The target was a DUF4952 domain-containing protein from an unclassified Symploca, and the sequence used may represent one domain of it.

Target sequence: MLTRLLSSKNVPVMAYWQRKIVIVAMMIFSVSCHSITTKAAHTCEDFLAMWGEKPAELEFTNCKRVELPPGEGLVSSYVVKGSDAAEVEKLLQRKFGMAPLKFLCCGWEPILVVGEDNTSGNGSYVDKDGYSFEVTMHSEETLLNDRKDWPKIPEFHVRVTKYWGI

Starting binder, a 67-residue minibinder: NKDLKLLIRLLYQFIGKVKKFTKKYLKAKNAPSNDKDKQKRYIKFIIHRTDSIIDTLKAIKKTLEKL

Predicted structure:
């Protein structure tokens, strides 16, 4: 009898704590869903083209809504072939402050430095309405770890993310 | 605070990279080819981005301490 109470007490305590976390998480998601209903004010667009910053080498592929906990955002996606990727990299550096790409095991991505002075390797933009955007670029998965071999990498991808709710 | 918003966004990105490459690792581990070199590369990348998460959390804490 006592052993069953202790087992029930331990099990309900763990289930209670885990259930409380789930309930809290569900309440947070419910509040986020109410915030999501206001997303009707955010329209999926070719953001680079809207800003007059889309080079001919970039092909817009799609824009979609994404979950960006604790909120959400819109991601516009673009593709560029490896032979043109260096030109696009330089433009994103000049226009949005994106760091140069570095090879990290499995592909090329911006050098991301996190320090006391809040350094970031992703590009940024703030539009006329005050909304924040992130601009980033990465290669497809590759073992080609030398910049001279970028023309042999079929695709690089650019993403522009509008985010809110933080 | 723009710095805090940036750090929070980076945190979620690094978490997303860890999730994505964990799936890639499991797929490579369970594939008939069982490519061990690919598995090791994915683990190394996951470890690297885990360190990025830790550094981002430290930067968030320091930013909050200045407020």

The target site combined strand residues, including Leu104, Glu109, Glu134 and Tyr163, with loops bearing Pro69, Cys105, Cys106, Leu112 to Ser120, Glu141 and Ile166. The binder met it with two helices. All structures and binding effects here are computed estimates, and only experiments could confirm them.

Each design added mutations to the best binder so far, called the incumbent, and was compared with it.

## Design 1

Gln13Arg + Lys17Asn ranked worse. In the binder's first helix, Gln13 had hydrogen-bonded to target Asn122 and Glu134, whereas arginine only grazed them. Asn17, shorter and uncharged, lost the salt bridge from Lys17 to target Glu109. Either loss could explain the result, and the starting binder remained the incumbent.

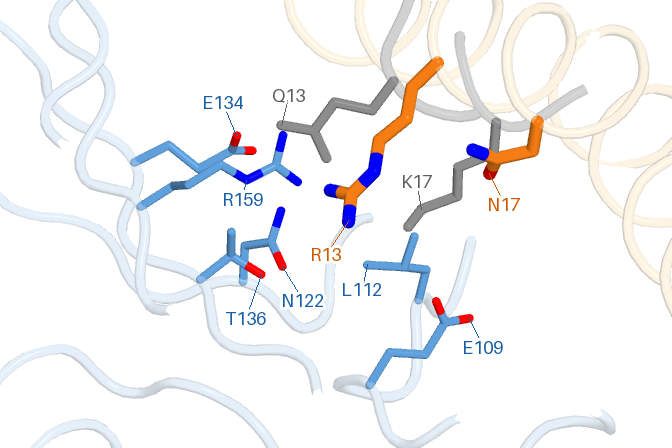
Gln13Arg + Lys17Asn near target Glu109, Asn122 and Glu134, with old side chains gray, new ones orange and target residues blue. Only one of the repeated predictions is pictured each time, with dashes for its possible hydrogen bonds; the description keeps to bonds found in a majority of the models.

## Design 2

With Arg9Lys + Phe21His + Lys24Met, computed binding went down sharply, and the binder could not be placed reliably. Along the first helix, Arg9 had formed a salt bridge with target Glu134 and a hydrogen bond with Tyr163. Phe21 had rested against target Cys106, and Lys24 had paired with target Glu141. Methionine cannot form that ion pair, but the three effects could not be separated.

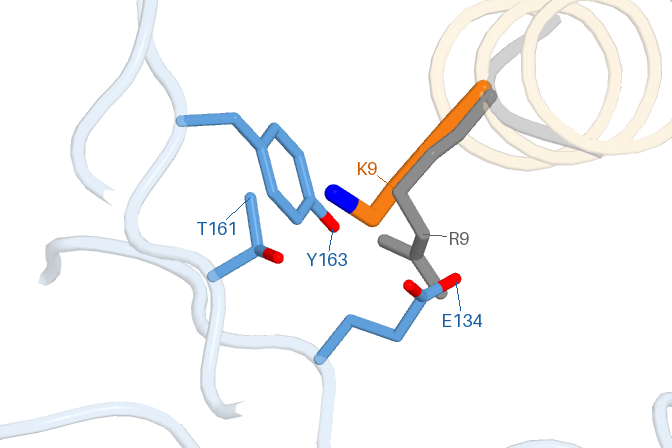
Arg9Lys near target Glu134 and Tyr163, with the variant laid onto the earlier design's pose.

## Design 3

Tyr12Phe + Phe45Arg ranked far worse and gave no dependable model of the complex. Binder Tyr12 had lain against target Pro69, and Phe45, in the second helix, against target Leu104 and Cys105. The first mutation removed only a hydroxyl, while the second replaced a ring with a bulky charged group and was plausibly the more disruptive.

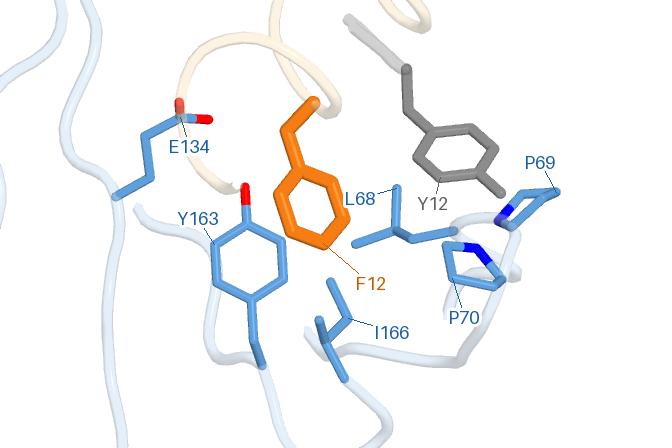
Tyr12Phe near target Pro69 and Pro70.

## Design 4

The modelled interaction became much weaker with Asp3Phe + Arg49Glu, leaving the pose uncertain. Binder Asp3 had only brushed target Asn118, but Arg49 had formed a salt bridge with target Glu109. Reversing that charge may have set two acids against each other, although Phe3 could also have contributed.

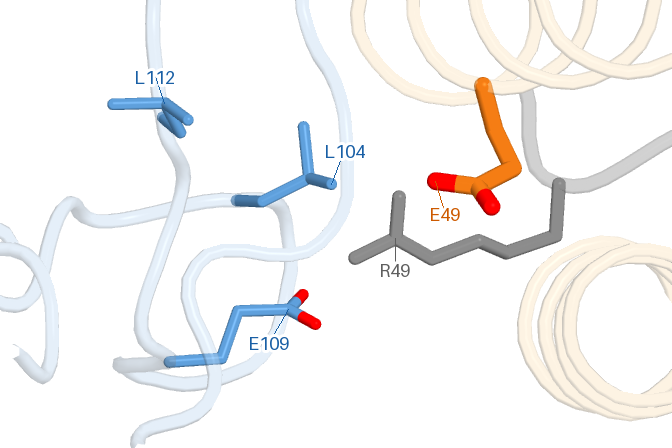
Arg49Glu near target Leu104, Glu109 and Leu112.

## Design 5

Asp3Arg + Arg49Lys ranked better and became the incumbent. Near the start of the first helix, Arg3 reached into a target loop, hydrogen-bonding to Thr119 and the backbone of Gly115 and Glu116. A long, positive hydrogen-bond donor probably suited this acidic loop better than aspartate. Lys49 kept the salt bridge to target Glu109.

Elsewhere, binder Leu10 met target Thr119 and binder Lys66 paired with target Asp117. The losses included the salt bridge from binder Lys17 and the hydrogen bond from Gln13 to target Asn122.

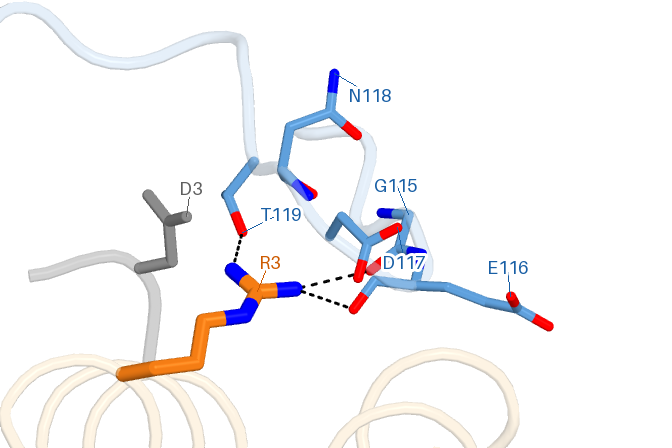
Asp3Arg beside the target loop from Gly115 to Thr119.

## Design 6

Leu7Ala + Gln13Lys + Tyr42Leu was expected to hurt binding badly, and no reliable pose emerged. Binder Leu7 had made only marginal contact, but Gln13 had hydrogen-bonded to target Glu134. In the second helix, Tyr42 had lain against target Cys106 and hydrogen-bonded to Glu141, a combination leucine cannot supply. A basic residue at position 13 had now appeared in two poorer designs, despite the nearby acid.

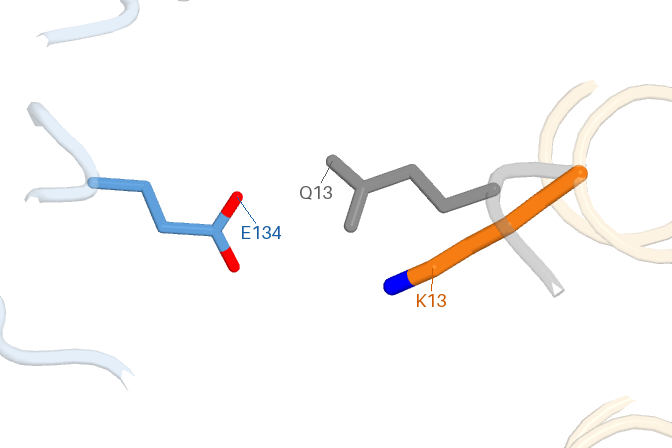
Gln13Lys near target Glu134.

## Design 7

Arg9Lys + Tyr42Phe sent computed binding far down, with no trustworthy placement of the binder. Both mutations were conservative, yet each altered a hydrogen-bonding group. Lysine lacks the flat guanidinium with which Arg9 had engaged target Glu134 and Tyr163, and phenylalanine lacks the hydroxyl that Tyr42 had offered target Glu141. Either might have been responsible.

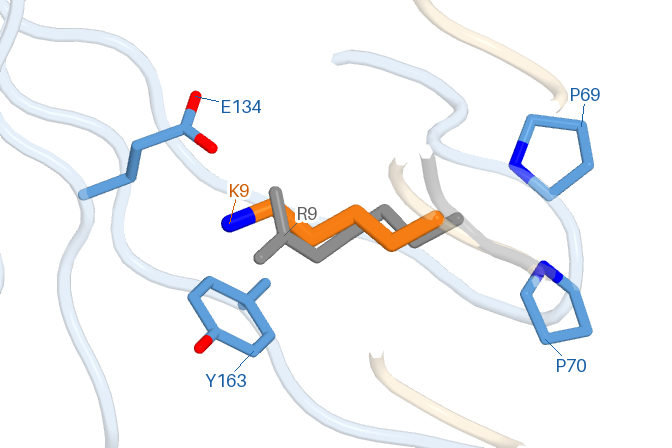
Arg9Lys near target Glu134 and Tyr163, with the variant superimposed on the earlier design's pose.

## Design 8

Lys5Leu + Phe21Met + Lys49Glu ranked far below the incumbent, and its position on the target was unresolved. Binder Lys5 had leaned on target Ile166, and Phe21 on target Cys106. As in design 4, an acid replaced the residue paired with target Glu109, making repulsion a plausible but unproven cause.

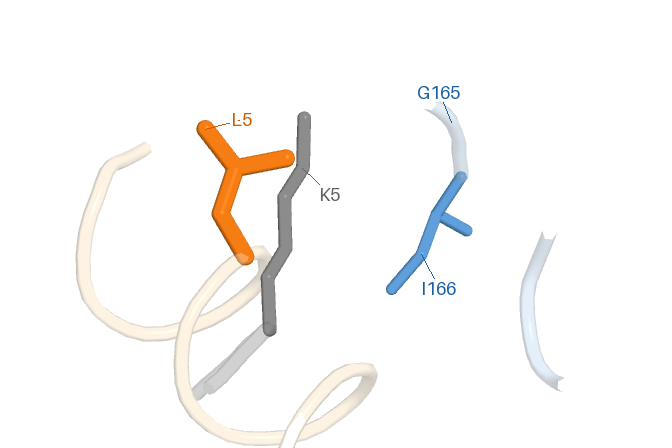
Lys5Leu near target Gly165 and Ile166, with the variant laid onto the earlier design's pose.

## Design 9

Lys5Arg + Lys66Tyr greatly weakened the modelled interaction and left the pose in doubt. Arginine preserved the charge beside target Ile166, while tyrosine could not keep the salt bridge from Lys66 to target Asp117. The starting binder had lacked that bridge too, so the contacts did not readily explain so large a drop.

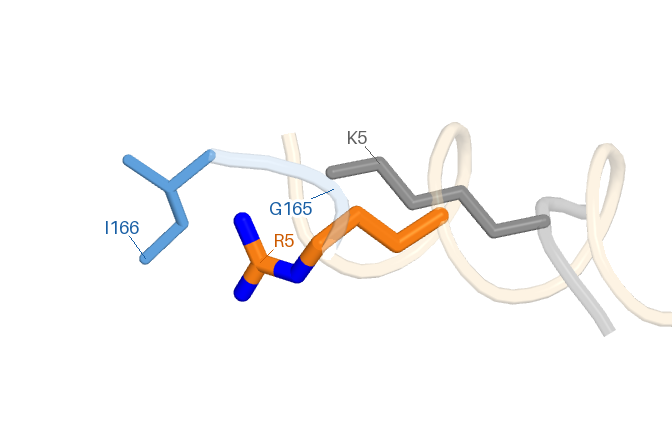
Lys5Arg near target Gly165 and Ile166.

## Design 10

Computed binding went up with Phe21Trp + Phe45Lys, and both mutations were carried forward. The larger ring of Trp21 kept the contact with target Cys106 and extended to Glu141. Lys45 gave up target Leu104 but stayed against Cys105 and gained a salt bridge to Glu109.

Lysine's slender chain and charged tip may suit this boundary between nonpolar and acidic surface. Arginine there had accompanied a large drop in design 3, so charge alone seemed insufficient. Neither mutation was tested separately.

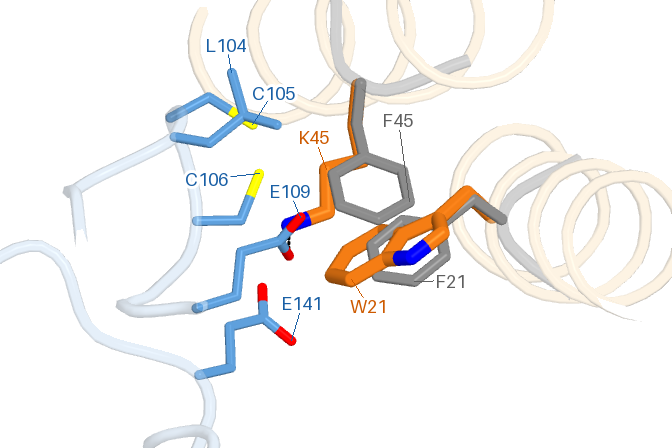
Phe21Trp + Phe45Lys near target Leu104, Cys105, Cys106, Glu109 and Glu141.

## Design 11

Leu10Phe + Tyr42Phe ranked far worse. Binder Leu10 had lightly touched target Leu112 and Val114, whereas Phe10 lay against target Thr119. Phe42 stayed on target Cys106 but lost its hydrogen bond and contact with Glu141, and binder Trp21 also lost Glu141. Together with designs 6 and 7, this suggested that the Tyr42 hydroxyl helped secure this end of the interface, though the added bulk at position 10 may also have mattered.

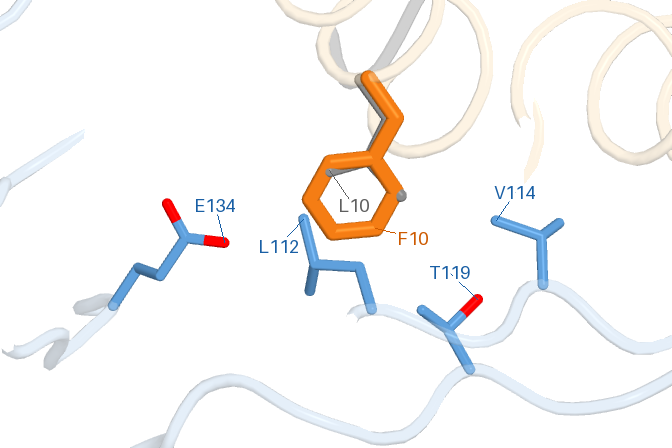
Leu10Phe near target Leu112, Val114 and Thr119.

## Design 12

The modelled interaction weakened with Arg3Ser + Ala59Asp. Arg3 had hydrogen-bonded to the backbone of target Gly115 and lain against Asn118, but serine held no lasting contact. Binder position 59 had none before or after. The pose shifted, bringing binder Tyr12 onto target Pro70 while separating Phe14 from target Leu112 and Trp21 from target Glu141. Loss of the loop anchor was the likelier cause, although aspartate can also destabilize a helix.

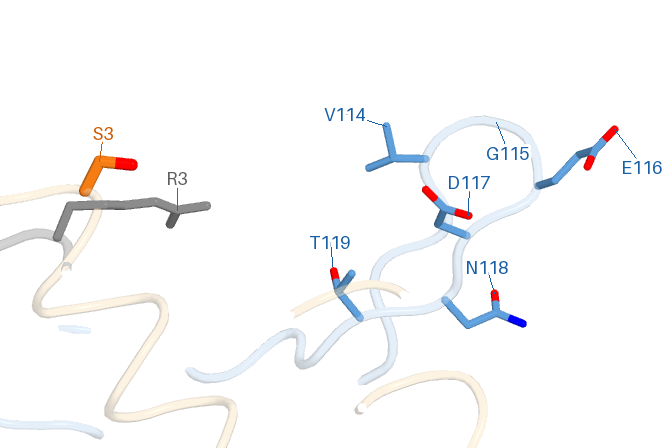
Arg3Ser beside the target loop from Val114 to Thr119.

## Design 13

Leu7Met + Phe14Tyr + Lys45Gln lowered computed binding substantially. Met7 lost the contact that Leu7 had made with target Val114, and the more polar Tyr14 left target Leu112, only skimming Thr119 and Ser120. Gln45 gained contacts around target Leu104 and Cys106 but traded the Glu109 salt bridge for a hydrogen bond.

The pose moved, and binder Arg3 and Trp21 lost their links to target Gly115 and Glu141, respectively. The gains at position 45 apparently could not offset the losses.

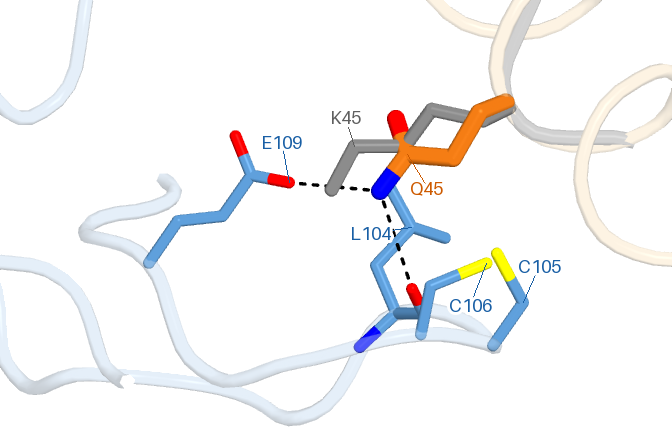
Lys45Gln near target Leu104, Cys105, Cys106 and Glu109, with the old binder laid onto the new pose.

## Design 14

Lys5Glu + Arg9Gln + Arg41Ile was expected to hurt severely, and the binder had no well-defined placement. Binder Lys5, Arg9 and Arg41 had rested against target Ile166, Tyr163 and Leu143, respectively. Removing these long, positive side chains and adding an acid probably made a poorer match to a site rich in glutamate.

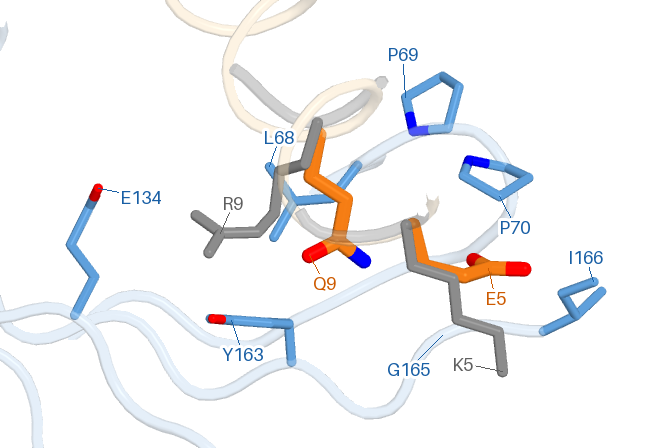
Lys5Glu + Arg9Gln near target Glu134, Tyr163 and Ile166.

## Design 15

Tyr12Asn + Lys44Arg + Lys66Ala left computed binding essentially unchanged, so the incumbent stayed. Asn12 replaced the ring contact on target Pro69 with a hydrogen bond to its backbone, and Arg44 just grazed target Cys105. Lys66 had already lost its salt bridge in the incumbent, and alanine added no contact. Binder Lys5 and Arg9 newly met target Pro70 and Leu68, respectively. Position 12 thus appeared not to require a ring.

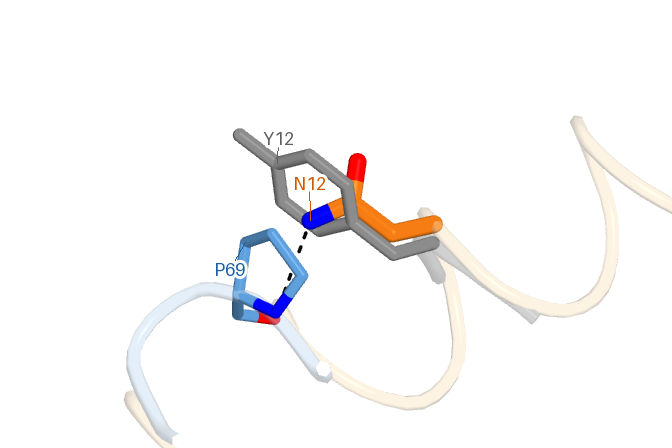
Tyr12Asn beside target Pro69.

## Design 16

Tyr12Phe + Asp37Glu + Lys49Met strengthened the modelled interaction and became the incumbent. Phe12 kept the ring against target Pro69, and binder position 37 stayed clear of the target. Met49 gave up the salt bridge to target Glu109, perhaps affordably because binder Lys45 also paired with that acid.

These contacts did not explain the gain, although glutamate generally favors helices more than aspartate does. The tolerance of Phe12 here pointed to Phe45Arg as the likelier problem in design 3.

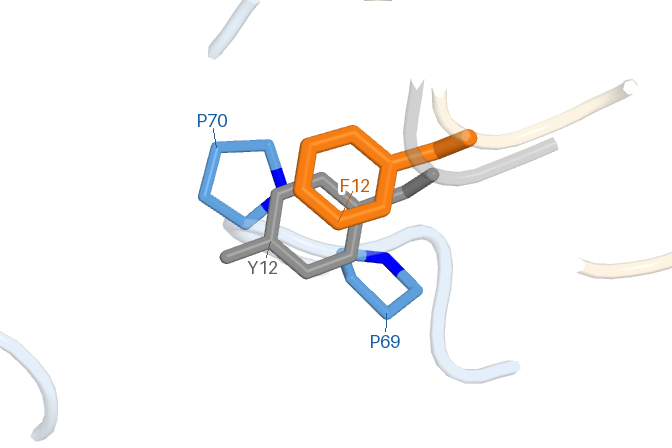
Tyr12Phe near target Pro69 and Pro70.

## Design 17

Arg9Lys + Phe12Glu ranked far worse. Lys9 kept the salt bridge to target Glu134 and contact with Tyr163 and Ile166, but lost arginine's hydrogen bonds to target Ser132 and the Ile166 backbone. Glu12 scarcely reached target Pro69. As the pose shifted, binder Arg3 gained loop hydrogen bonds but left target Val114, and binder Leu6 and Leu7 also lost contacts. Charge alone seemed unable to replace arginine's hydrogen-bond network, though Glu12 may have shared the blame.

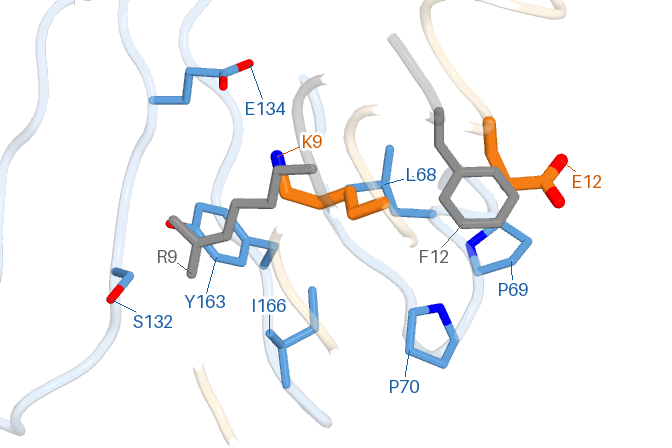
Arg9Lys + Phe12Glu near target Pro69, Ser132, Glu134, Tyr163 and Ile166.

## Final design

Design 16 was the best overall, ranking far better than the start with a confidently predicted interface. Its net mutations were Asp3Arg + Tyr12Phe + Phe21Trp + Asp37Glu + Phe45Lys + Arg49Met.

Final sequence: NKRLKLLIRLLFQFIGKVKKWTKKYLKAKNAPSNDKEKQKRYIKKIIHMTDSIIDTLKAIKKTLEKL

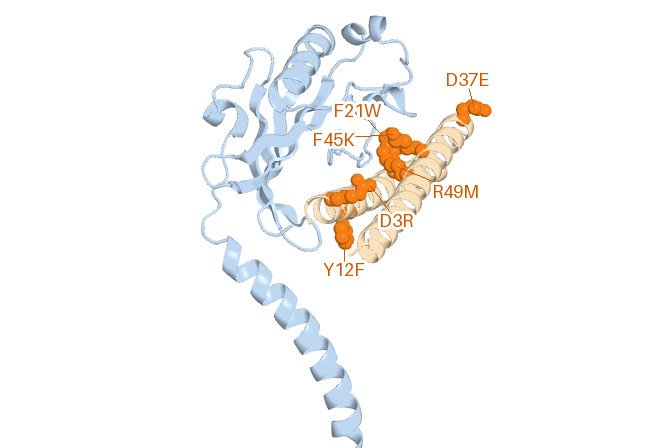
The final complex, with the target pale blue, the binder pale orange and side chains that differ from the start as orange spheres.

## What the predictions favored

Because mutations always came in groups, these preferences are inferences. The predictions favored binder Arg9 and Gln13 as hydrogen-bonding partners around target Glu134 and Tyr163, and Arg3 for the backbone of the target's Gly115 loop. Between them, nonpolar binder residues Leu7, Leu10 and Phe14 covered target Leu112 to Val114. Binder Lys5 lay against target Ile166, and position 12 accepted an aromatic ring or asparagine beside target Pro69.

At the other end, the predictions favored a large aromatic at binder position 21 and tyrosine at 42, both spanning target Cys106 and Glu141. Binder Lys17 and Lys45 paired with target Glu109, and Lys24 with target Glu141. In that setting, position 49 could be neutral.

The predictions disfavored designs that replaced binder Lys5, Arg9 or Tyr42, even conservatively, or that placed a basic residue at 13, serine at 3, or glutamate at 12 or 49.